Interviewer: Our starting design is an antibody Fv against the ribonuclease VapC from Hyphomicrobiales.

Target: MTISILVDTNILIDLVAVKAEPAHREWSSRLLLDSAEAGRLVVNTVVWAEATQDYRDEARLRTVLSPLAIAEEDLPFAAAFPAGQAYRLYREREGKRDRTLPDFLIGAHALVAGHRLLTRDGRRYRTYFPALDVIDPESHP

Starting design: VH: EVQLVESGGGLVQPGGSLRLSCAASGFTFSSYRMNWVRQAPGKGLEWVSWIYHSNDDPYYADSVKGRFTISRDNAKNSLSLQMNSLRDEDTAVYYCARLRRFGPYIALDVWGQGTTVTVSS VL: DIQMTQSPSSVSASVGDRVTITCRASQGINKHLAWYQQKPGKAPKFLIYAASSLASGVPSRFSGSGSGTDFTLTISSLQPEDFATYYCLQLFLSSWTFGGGTKVEIK

Co-folded model of the target and the binder:
Amino acid sequence: MTISILVDTNILIDLVAVKAEPAHREWSSRLLLDSAEAGRLVVNTVVWAEATQDYRDEARLRTVLSPLAIAEEDLPFAAAFPAGQAYRLYREREGKRDRTLPDFLIGAHALVAGHRLLTRDGRRYRTYFPALDVIDPESHP
Amino acid sequence: EVQLVESGGGLVQPGGSLRLSCAASGFTFSSYRMNWVRQAPGKGLEWVSWIYHSNDDPYYADSVKGRFTISRDNAKNSLSLQMNSLRDEDTAVYYCARLRRFGPYIALDVWGQGTTVTVSS
Amino acid sequence: DIQMTQSPSSVSASVGDRVTITCRASQGINKHLAWYQQKPGKAPKFLIYAASSLASGVPSRFSGSGSGTDFTLTISSLQPEDFATYYCLQLFLSSWTFGGGTKVEIK
């Protein structure tokens, strides 16, 4: 069975944004290409919505990403409750609102679907979804 | 062979403090997430805390939050649990346990033999 | 927090008996469940991960099943070394919960 990898927003932004930090782009591009060779890449509705904030033309974004053969996957309803519960724990523990529910929807989707998560910022995912297999700079420098 | 050996248990009065240690051998300690689990006399298992392969953002059970601190020293292959403001209900055997990944799933795959903490006046 | 209700709390059985132990989660946890065996005075021993996958070296008479909220550990033919207490553990989110345990005793 091919391993599926859900791609987080910051990976896509690092790849496509004109002003992306060079070190971030290098790491994200390398891991994205390695992941495409190792398995099936997936994005969901939340990631797509966030990635397209800076893109006026969706077709252009699809063209840029087409060599990676990224599959589009709907956010499953089964992710809703785990996301809400993880967000509640975050708010209770952290006391601040510097993160929003969409991040927890991405993590919950990967958890319930059995995807690995490719992200540049994996700490919060590991904290609130410890069963999630996170590919980030800490685990893959 | 993979081994975890706890130490530092003992008798302590309510309100006191105690520091537990867990020595790891036979595996690359810094690559594994670690846990403390406890068991009160005649009772079931209770998860206490886990920590990633660094000291950032550990997680605690509500019953110990604010009183216990989990930490690790990867250079010394050691896990620690600093226990403050101890209560009678903290009396238990404390186990060190290794977390292992199996694809998208995890489990506590290796356990130490435990160290006993007794809190009584 | 996710509560784990384990039943029965104890069972008396003879060598060769089929023993079934259940855990029920207070919410869906997919297959994020492990099973452990503990003998008196000893540390828990890892038996099963992902609800149904046997750990290395665990005899085939042990099996696990379930997904979501209802989980079962089965010992198909009880052996003398299987008299122990069994625990489930849910590992779904950040706060993990053991079941209350099931003591398997010799009849």
């Amino acid at each position: 069975m091919t391993i599926s990898i859900l791609v987080d927003t910051n990976i896509l932004i690092d790849l496509v944004a004109v002003k992306a930090e060079p070190a971030h782009r290098e790491w994200s591009s390398r891991l994205l290409l390695d992941s495409a060779e190792a398995g099936r890449l997936v994005v969901n509705t939340v990631v797509w919505a966030e990635a397209t904030q800076d893109y006026r033309d969706e077709a252009r974004l699809r063209t840029v990403l087409s060599p990676l053969a990224i599959a589009e996957e709907d956010l499953p309803f089964a992710a809703a409750f785990p996301a809400g519960q993880a967000y509640r724990l975050y708010r209770e523990r952290e006391g601040k609102r510097d993160r929003t529910l969409p991040d927890f929807l991405i993590g919950a989707h990967a958890l319930v679907a059995g995807h690995r998560l490719l992200t540049r910022d994996g700490r919060r995912y590991r904290t609130y979804f410890p069963a999630l297999d996170v590919i980030d700079p800490e685990s893959h420098p | 062979e993979v081994q975890l050996v706890e130490s530092g248990g003992g008798l302590v009065q309510p309100g006191g403090s105690l520091r537990l240690s867990c020595a790891a051998s036979g595996f690359t300690f810094s690559s594994y997430r670690m846990n403390w689990v406890r068991q009160a006399p005649g009772k079931g298992l209770e998860w206490v805390s886990w920590i990633y392969h660094s000291n950032d953002d550990p997680y605690y059970a509500d019953s110990v939050k604010g009183r216990f601190t989990i930490s690790r020293d990867n250079a010394k292959n050691s896990l620690s649990l600093q226990m403050n403001s101890l209560r009678d209900e903290d009396t238990a055997v404390y186990y060190c346990a290794r977390l292992r990944r199996f694809g998208p799933y995890i489990a506590l795959d290796v356990w130490g033999q435990g160290t006993t903490v007794t809190v009584s006046s | 927090d996710i509560q784990m209700t384990q039943s029965p709390s104890s069972v008396s059985a003879s060598v060769g008996d089929r023993v079934t132990i259940t855990c029920r989660a207070s919410q869906g946890i997919n297959k994020h469940l492990a099973w452990y065996q503990q003998k008196p005075g000893k540390a828990p021993k890892f038996l099963i991960y992902a609800a149904s996958s046997l750990a290395s070296g665990v005899p085939s008479r042990f099996s696990g099943s379930g997904s979501g909220t209802d989980f079962t550990l089965t010992i198909s033919s009880l052996q003398p070394e299987d008299f122990a207490t069994y625990y489930c553990l849910q590992l779904f989110l950040s706060s993990w919960t053991f079941g209350g345990g099931t003591k398997v005793e010799i009849k």

How does it sit?

Designer: Its heavy and light loops surround target residues 126 to 133, while the light chain also reaches the helices bearing target Pro82 and Leu111. Numbering is sequential along each chain, and residues not labelled heavy or light are the target's. Every structure and binding verdict here is computed rather than measured.

Interviewer: How does heavy D56G look for binding?

Designer: Poor; predicted binding deteriorates. Heavy Asp56, in CDR-H2, forms a salt bridge with Arg123. Glycine cannot, which may explain the loss, though the variant's pose is uncertain.

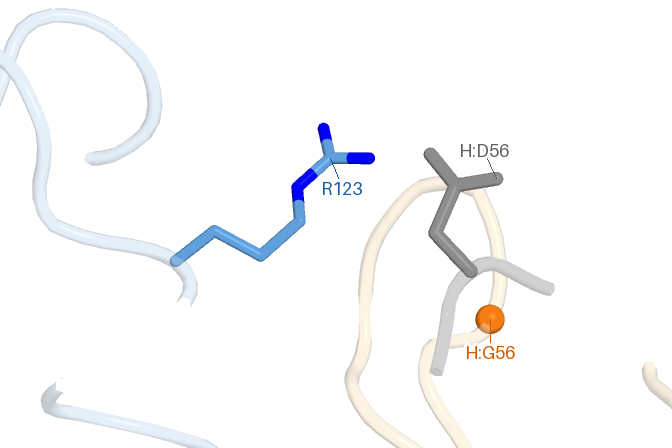
Heavy D56G is overlaid on the earlier pose near Arg123, with the old side chain gray, the replacement orange and target residues blue. Each close-up shows one of several predicted models, with close polar atoms joined by dashes; the discussion ignores those that don't recur across predictions.

Interviewer: After heavy Y52V, does the antibody bind more or less avidly?

Designer: Less avidly, the prediction suggests. Heavy Tyr52 lies against Arg126 and Thr127 and hydrogen-bonds to their backbone. Valine is probably too short and nonpolar to substitute, but its placement is unreliable.

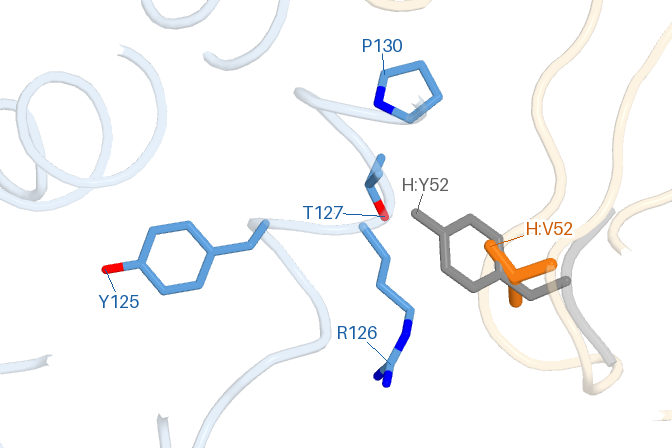
Heavy Y52V is shown with Arg126 and Thr127.

Interviewer: Up, down or flat: how does light S94L affect binding?

Designer: Far down, as modelled. Light Ser94, in CDR-L3, hydrogen-bonds to the backbone of Thr127 and Tyr128. With no dependable pose, I can only infer that bulky, nonpolar leucine fits this polar spot poorly.

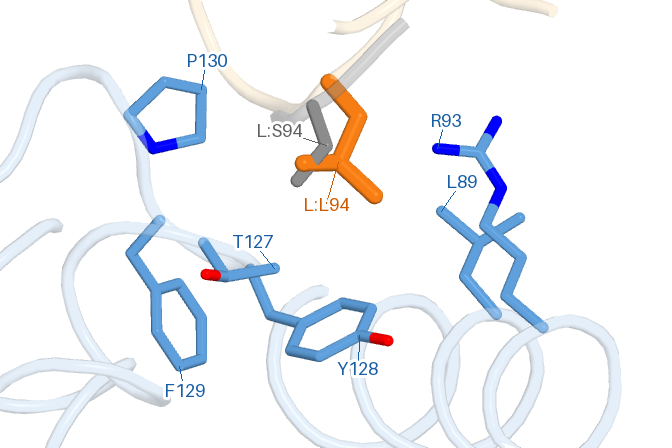
Light S94L appears among Thr127, Tyr128 and Pro130.

Interviewer: Should I prioritize heavy R101N?

Designer: No; expected binding falls. Heavy Arg101, in CDR-H3, bonds to the backbone of Ala131 and Leu132 and pairs with Asp133. Asparagine lacks that reach and charge, a plausible cause, although where it settles is unclear.

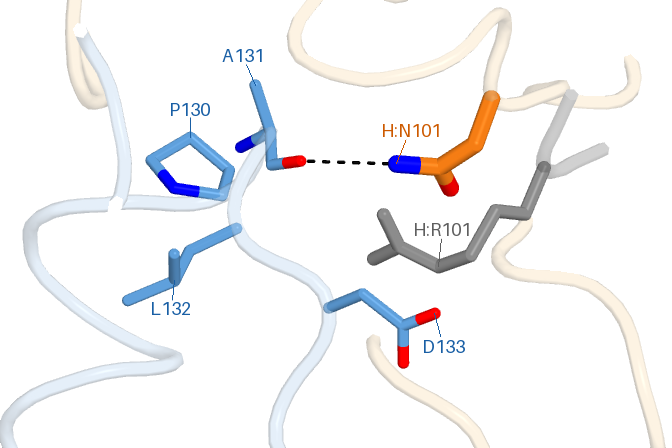
Heavy R101N is shown beside Ala131, Leu132 and Asp133.

Interviewer: How does heavy P104R look?

Designer: Very promising: predicted binding improves greatly. Arginine rests against Gly114 as proline did, and light Ser94 gains contact with Pro130. Those small changes don't explain so large a gain. This variant becomes the template, the design we build on and compare against.

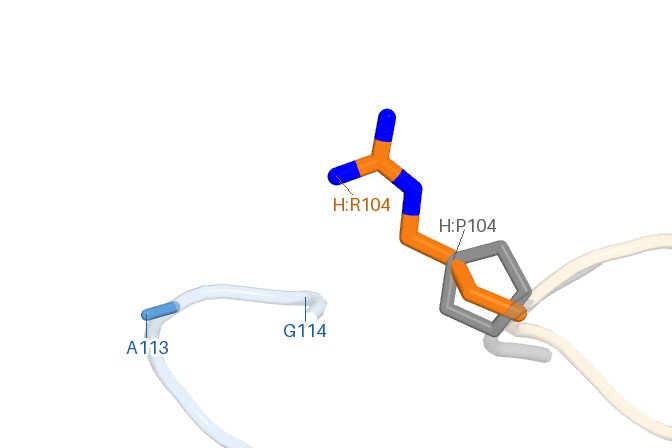
Heavy P104R appears near Ala113 and Gly114.

Interviewer: After light F92I and L93M together, is binding more or less avid?

Designer: Much less avid, by prediction. Light Phe92 nestles against Pro82, Leu111 and Val112, and light Leu93 meets Phe129. Both replacements are hydrophobic, so shape probably matters. The pose is unresolved, and neither can be blamed alone.

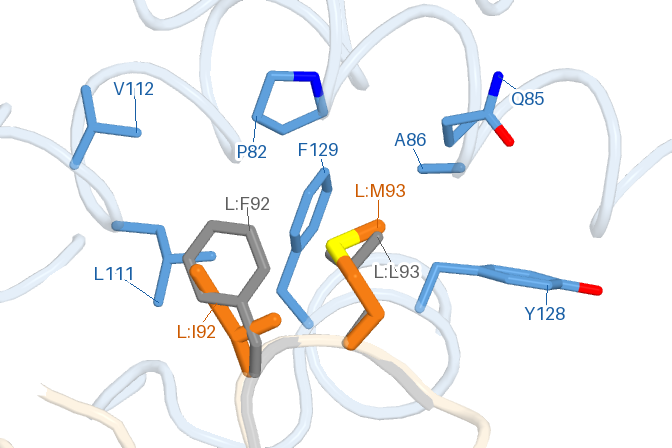
Light F92I and L93M are shown with Pro82, Leu111, Val112 and Phe129.

Interviewer: Up, down or flat for heavy Y52E?

Designer: About flat, as computed, so tyrosine stays. In this template heavy Tyr52 simply leans on Arg126, and glutamate does likewise. A longer, acidic side chain may suit that arginine better than valine, though valine was judged in a different template.

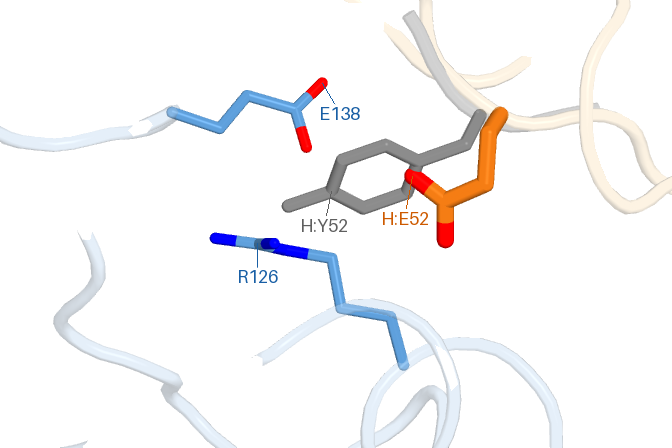
Heavy Y52E appears with Arg126 and Glu138.

Interviewer: Should light N30Q be a priority?

Designer: Yes; predicted binding rises, and it joins the template. In CDR-L1, glutamine keeps asparagine's hydrogen bond to the Val112 backbone and also rests against that residue, presumably through its extra length. Heavy Arg104 gains bonds to the backbone of Leu111 and Val112, while heavy Asp56 stops leaning on Arg123.

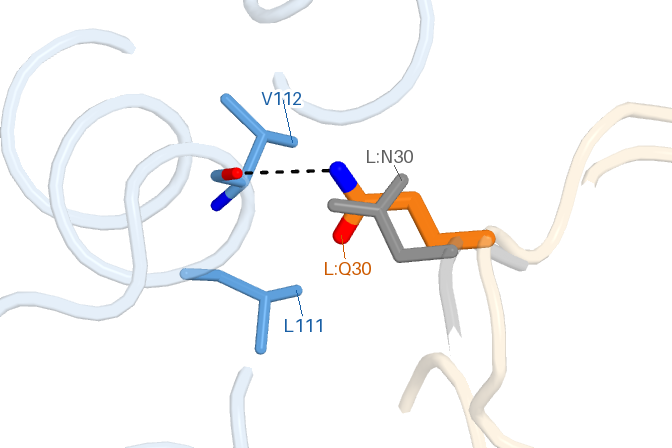
Light N30Q is shown beside Leu111 and Val112.

Interviewer: How does light F92N look for binding?

Designer: Very poor; modelled binding deteriorates sharply. Phenylalanine covers Pro82 and Leu111, whereas asparagine only grazes Leu111. Heavy Arg104 also loses its bond to Leu111. A small polar group seems unable to cover this hydrophobic patch.

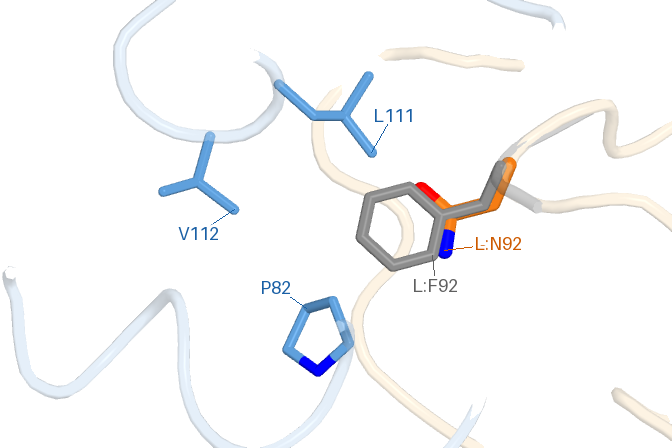
Light F92N appears with Pro82, Leu111 and Val112.

Interviewer: With heavy D57E and light S94N, does it bind more or less avidly?

Designer: Apparently neither; predicted binding is about unchanged. Heavy Asp57 pairs with Arg93 and Arg123; glutamate pairs with Arg126 instead, near the like-charged Glu138. Heavy Asp56 picks up Arg123, and heavy Tyr59 replaces heavy Pro58 in bonding to Arg93. Light Asn94 keeps serine's bond to Thr127 but merely rests against Tyr128. Gains and losses may cancel, and neither replacement is kept.

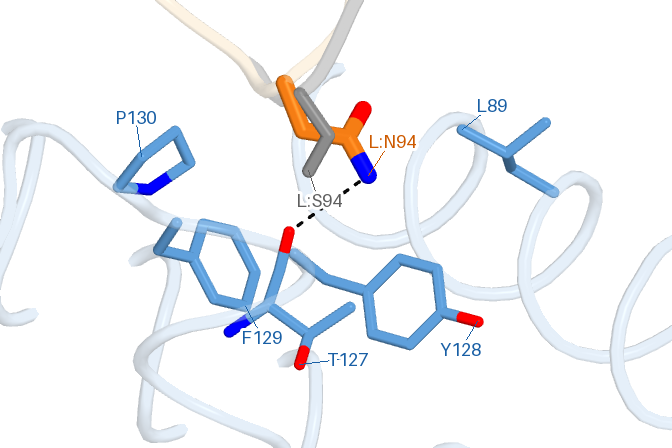
Light S94N is shown near Thr127, Tyr128 and Pro130.

Interviewer: Up, down or flat for light S95P with W96L?

Designer: Up, in the prediction, and both enter the template. Light Pro95 brushes Leu89, where serine had no steady contact, and light Leu96 meets Pro130 as tryptophan did. Farther away, heavy Ser54 bonds to Glu138, and heavy Tyr60 and Asp62, both in the framework, engage Arg93. Heavy Pro58 releases Arg93, and Tyr128 loses contact with heavy Tyr59 and a bond from light Ser94. Perhaps a reshaped loop reseats the antibody, but the credit can't be divided.

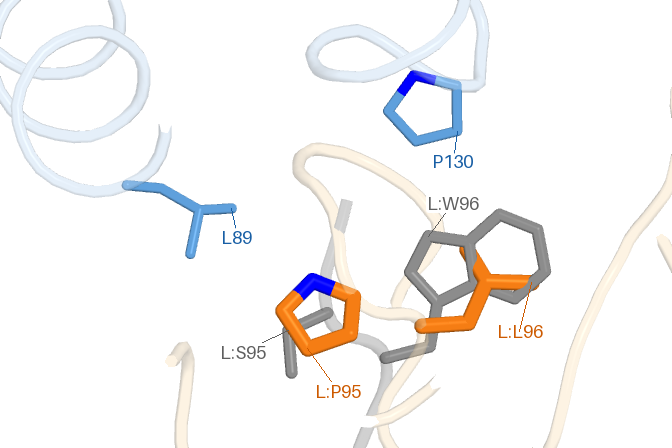
Light S95P and W96L appear with Leu89 and Pro130.

Interviewer: Should I prioritize light L91M?

Designer: No particular reason; expected binding is about the same, so the template stands. Leucine and methionine both just skim Pro130 and Ala131, suggesting little rests on this contact.

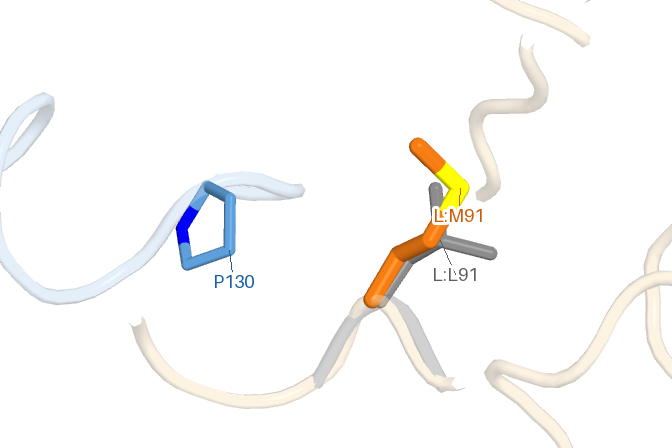
Light L91M is shown near Pro130.

Interviewer: How does heavy R104K with light F92M look?

Designer: Poor; computed binding weakens. Lysine keeps the charge but loses arginine's bonds to the Leu111 and Val112 backbone, only glancing off Gly114 and Ala131. Methionine retains Pro82 and Leu111 but gives up Val112. Either replacement, or both, could be responsible.

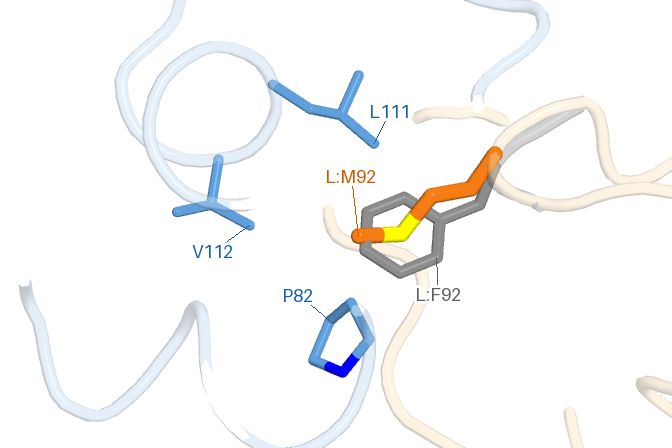
Light F92M appears beside Pro82, Leu111 and Val112.

Interviewer: After light F92D, is binding more or less avid?

Designer: Far less avid, the prediction says. Phenylalanine's hold on Pro82, Leu111 and Val112 gives way to faint contacts with Leu111 and residues 128 to 130. Light Gln30 loses its bond to Val112, and new contacts elsewhere don't appear to compensate. As with asparagine, a short polar side chain probably mismatches this greasy surface.

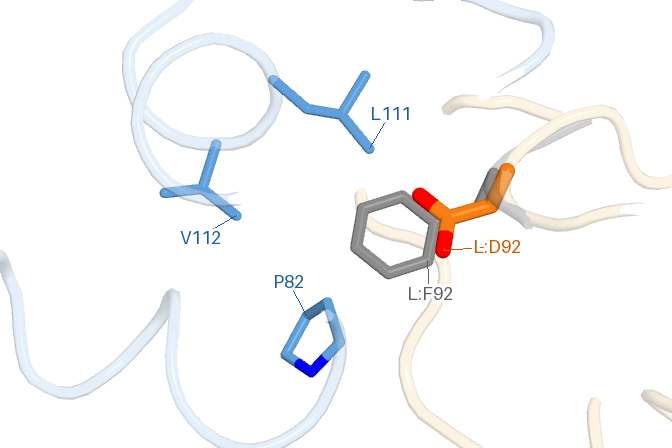
Light F92D is shown with Pro82, Leu111 and Val112.

Interviewer: Which design comes out best?

Designer: The one carrying heavy P104R and light N30Q, S95P and W96L. It is predicted to bind far better than the start, with a confidently modelled interface.

Final design: VH: EVQLVESGGGLVQPGGSLRLSCAASGFTFSSYRMNWVRQAPGKGLEWVSWIYHSNDDPYYADSVKGRFTISRDNAKNSLSLQMNSLRDEDTAVYYCARLRRFGRYIALDVWGQGTTVTVSS VL: DIQMTQSPSSVSASVGDRVTITCRASQGIQKHLAWYQQKPGKAPKFLIYAASSLASGVPSRFSGSGSGTDFTLTISSLQPEDFATYYCLQLFLSPLTFGGGTKVEIK

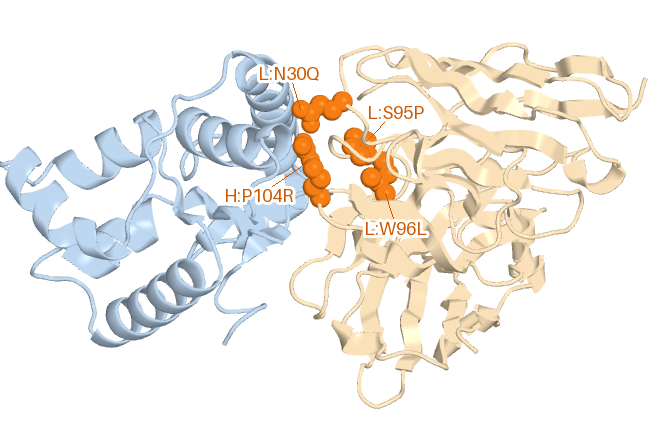
The whole final complex shows the target in pale blue, the antibody in pale orange and side chains differing from the start as orange spheres.

Interviewer: What does this target want from a binder?

Designer: The predictions favor a large hydrophobic ring, phenylalanine, at light 92 over Pro82, Leu111 and Val112. They also favor hydrogen bonds to exposed target backbone: arginine at heavy 104 and glutamine at light 30 around Val112, arginine at heavy 101 by Ala131 to Asp133, and a small polar residue at light 94 by Thr127. Light Pro95 and Leu96 are favored as a pair.

There seems to be room for glutamate at heavy 52 and methionine at light 91. Where tried, the predictions disfavor glycine at heavy 56, valine at heavy 52 and asparagine at heavy 101. They weigh most strongly against leucine at light 94, short polar residues at light 92, and light Ile92 combined with light Met93.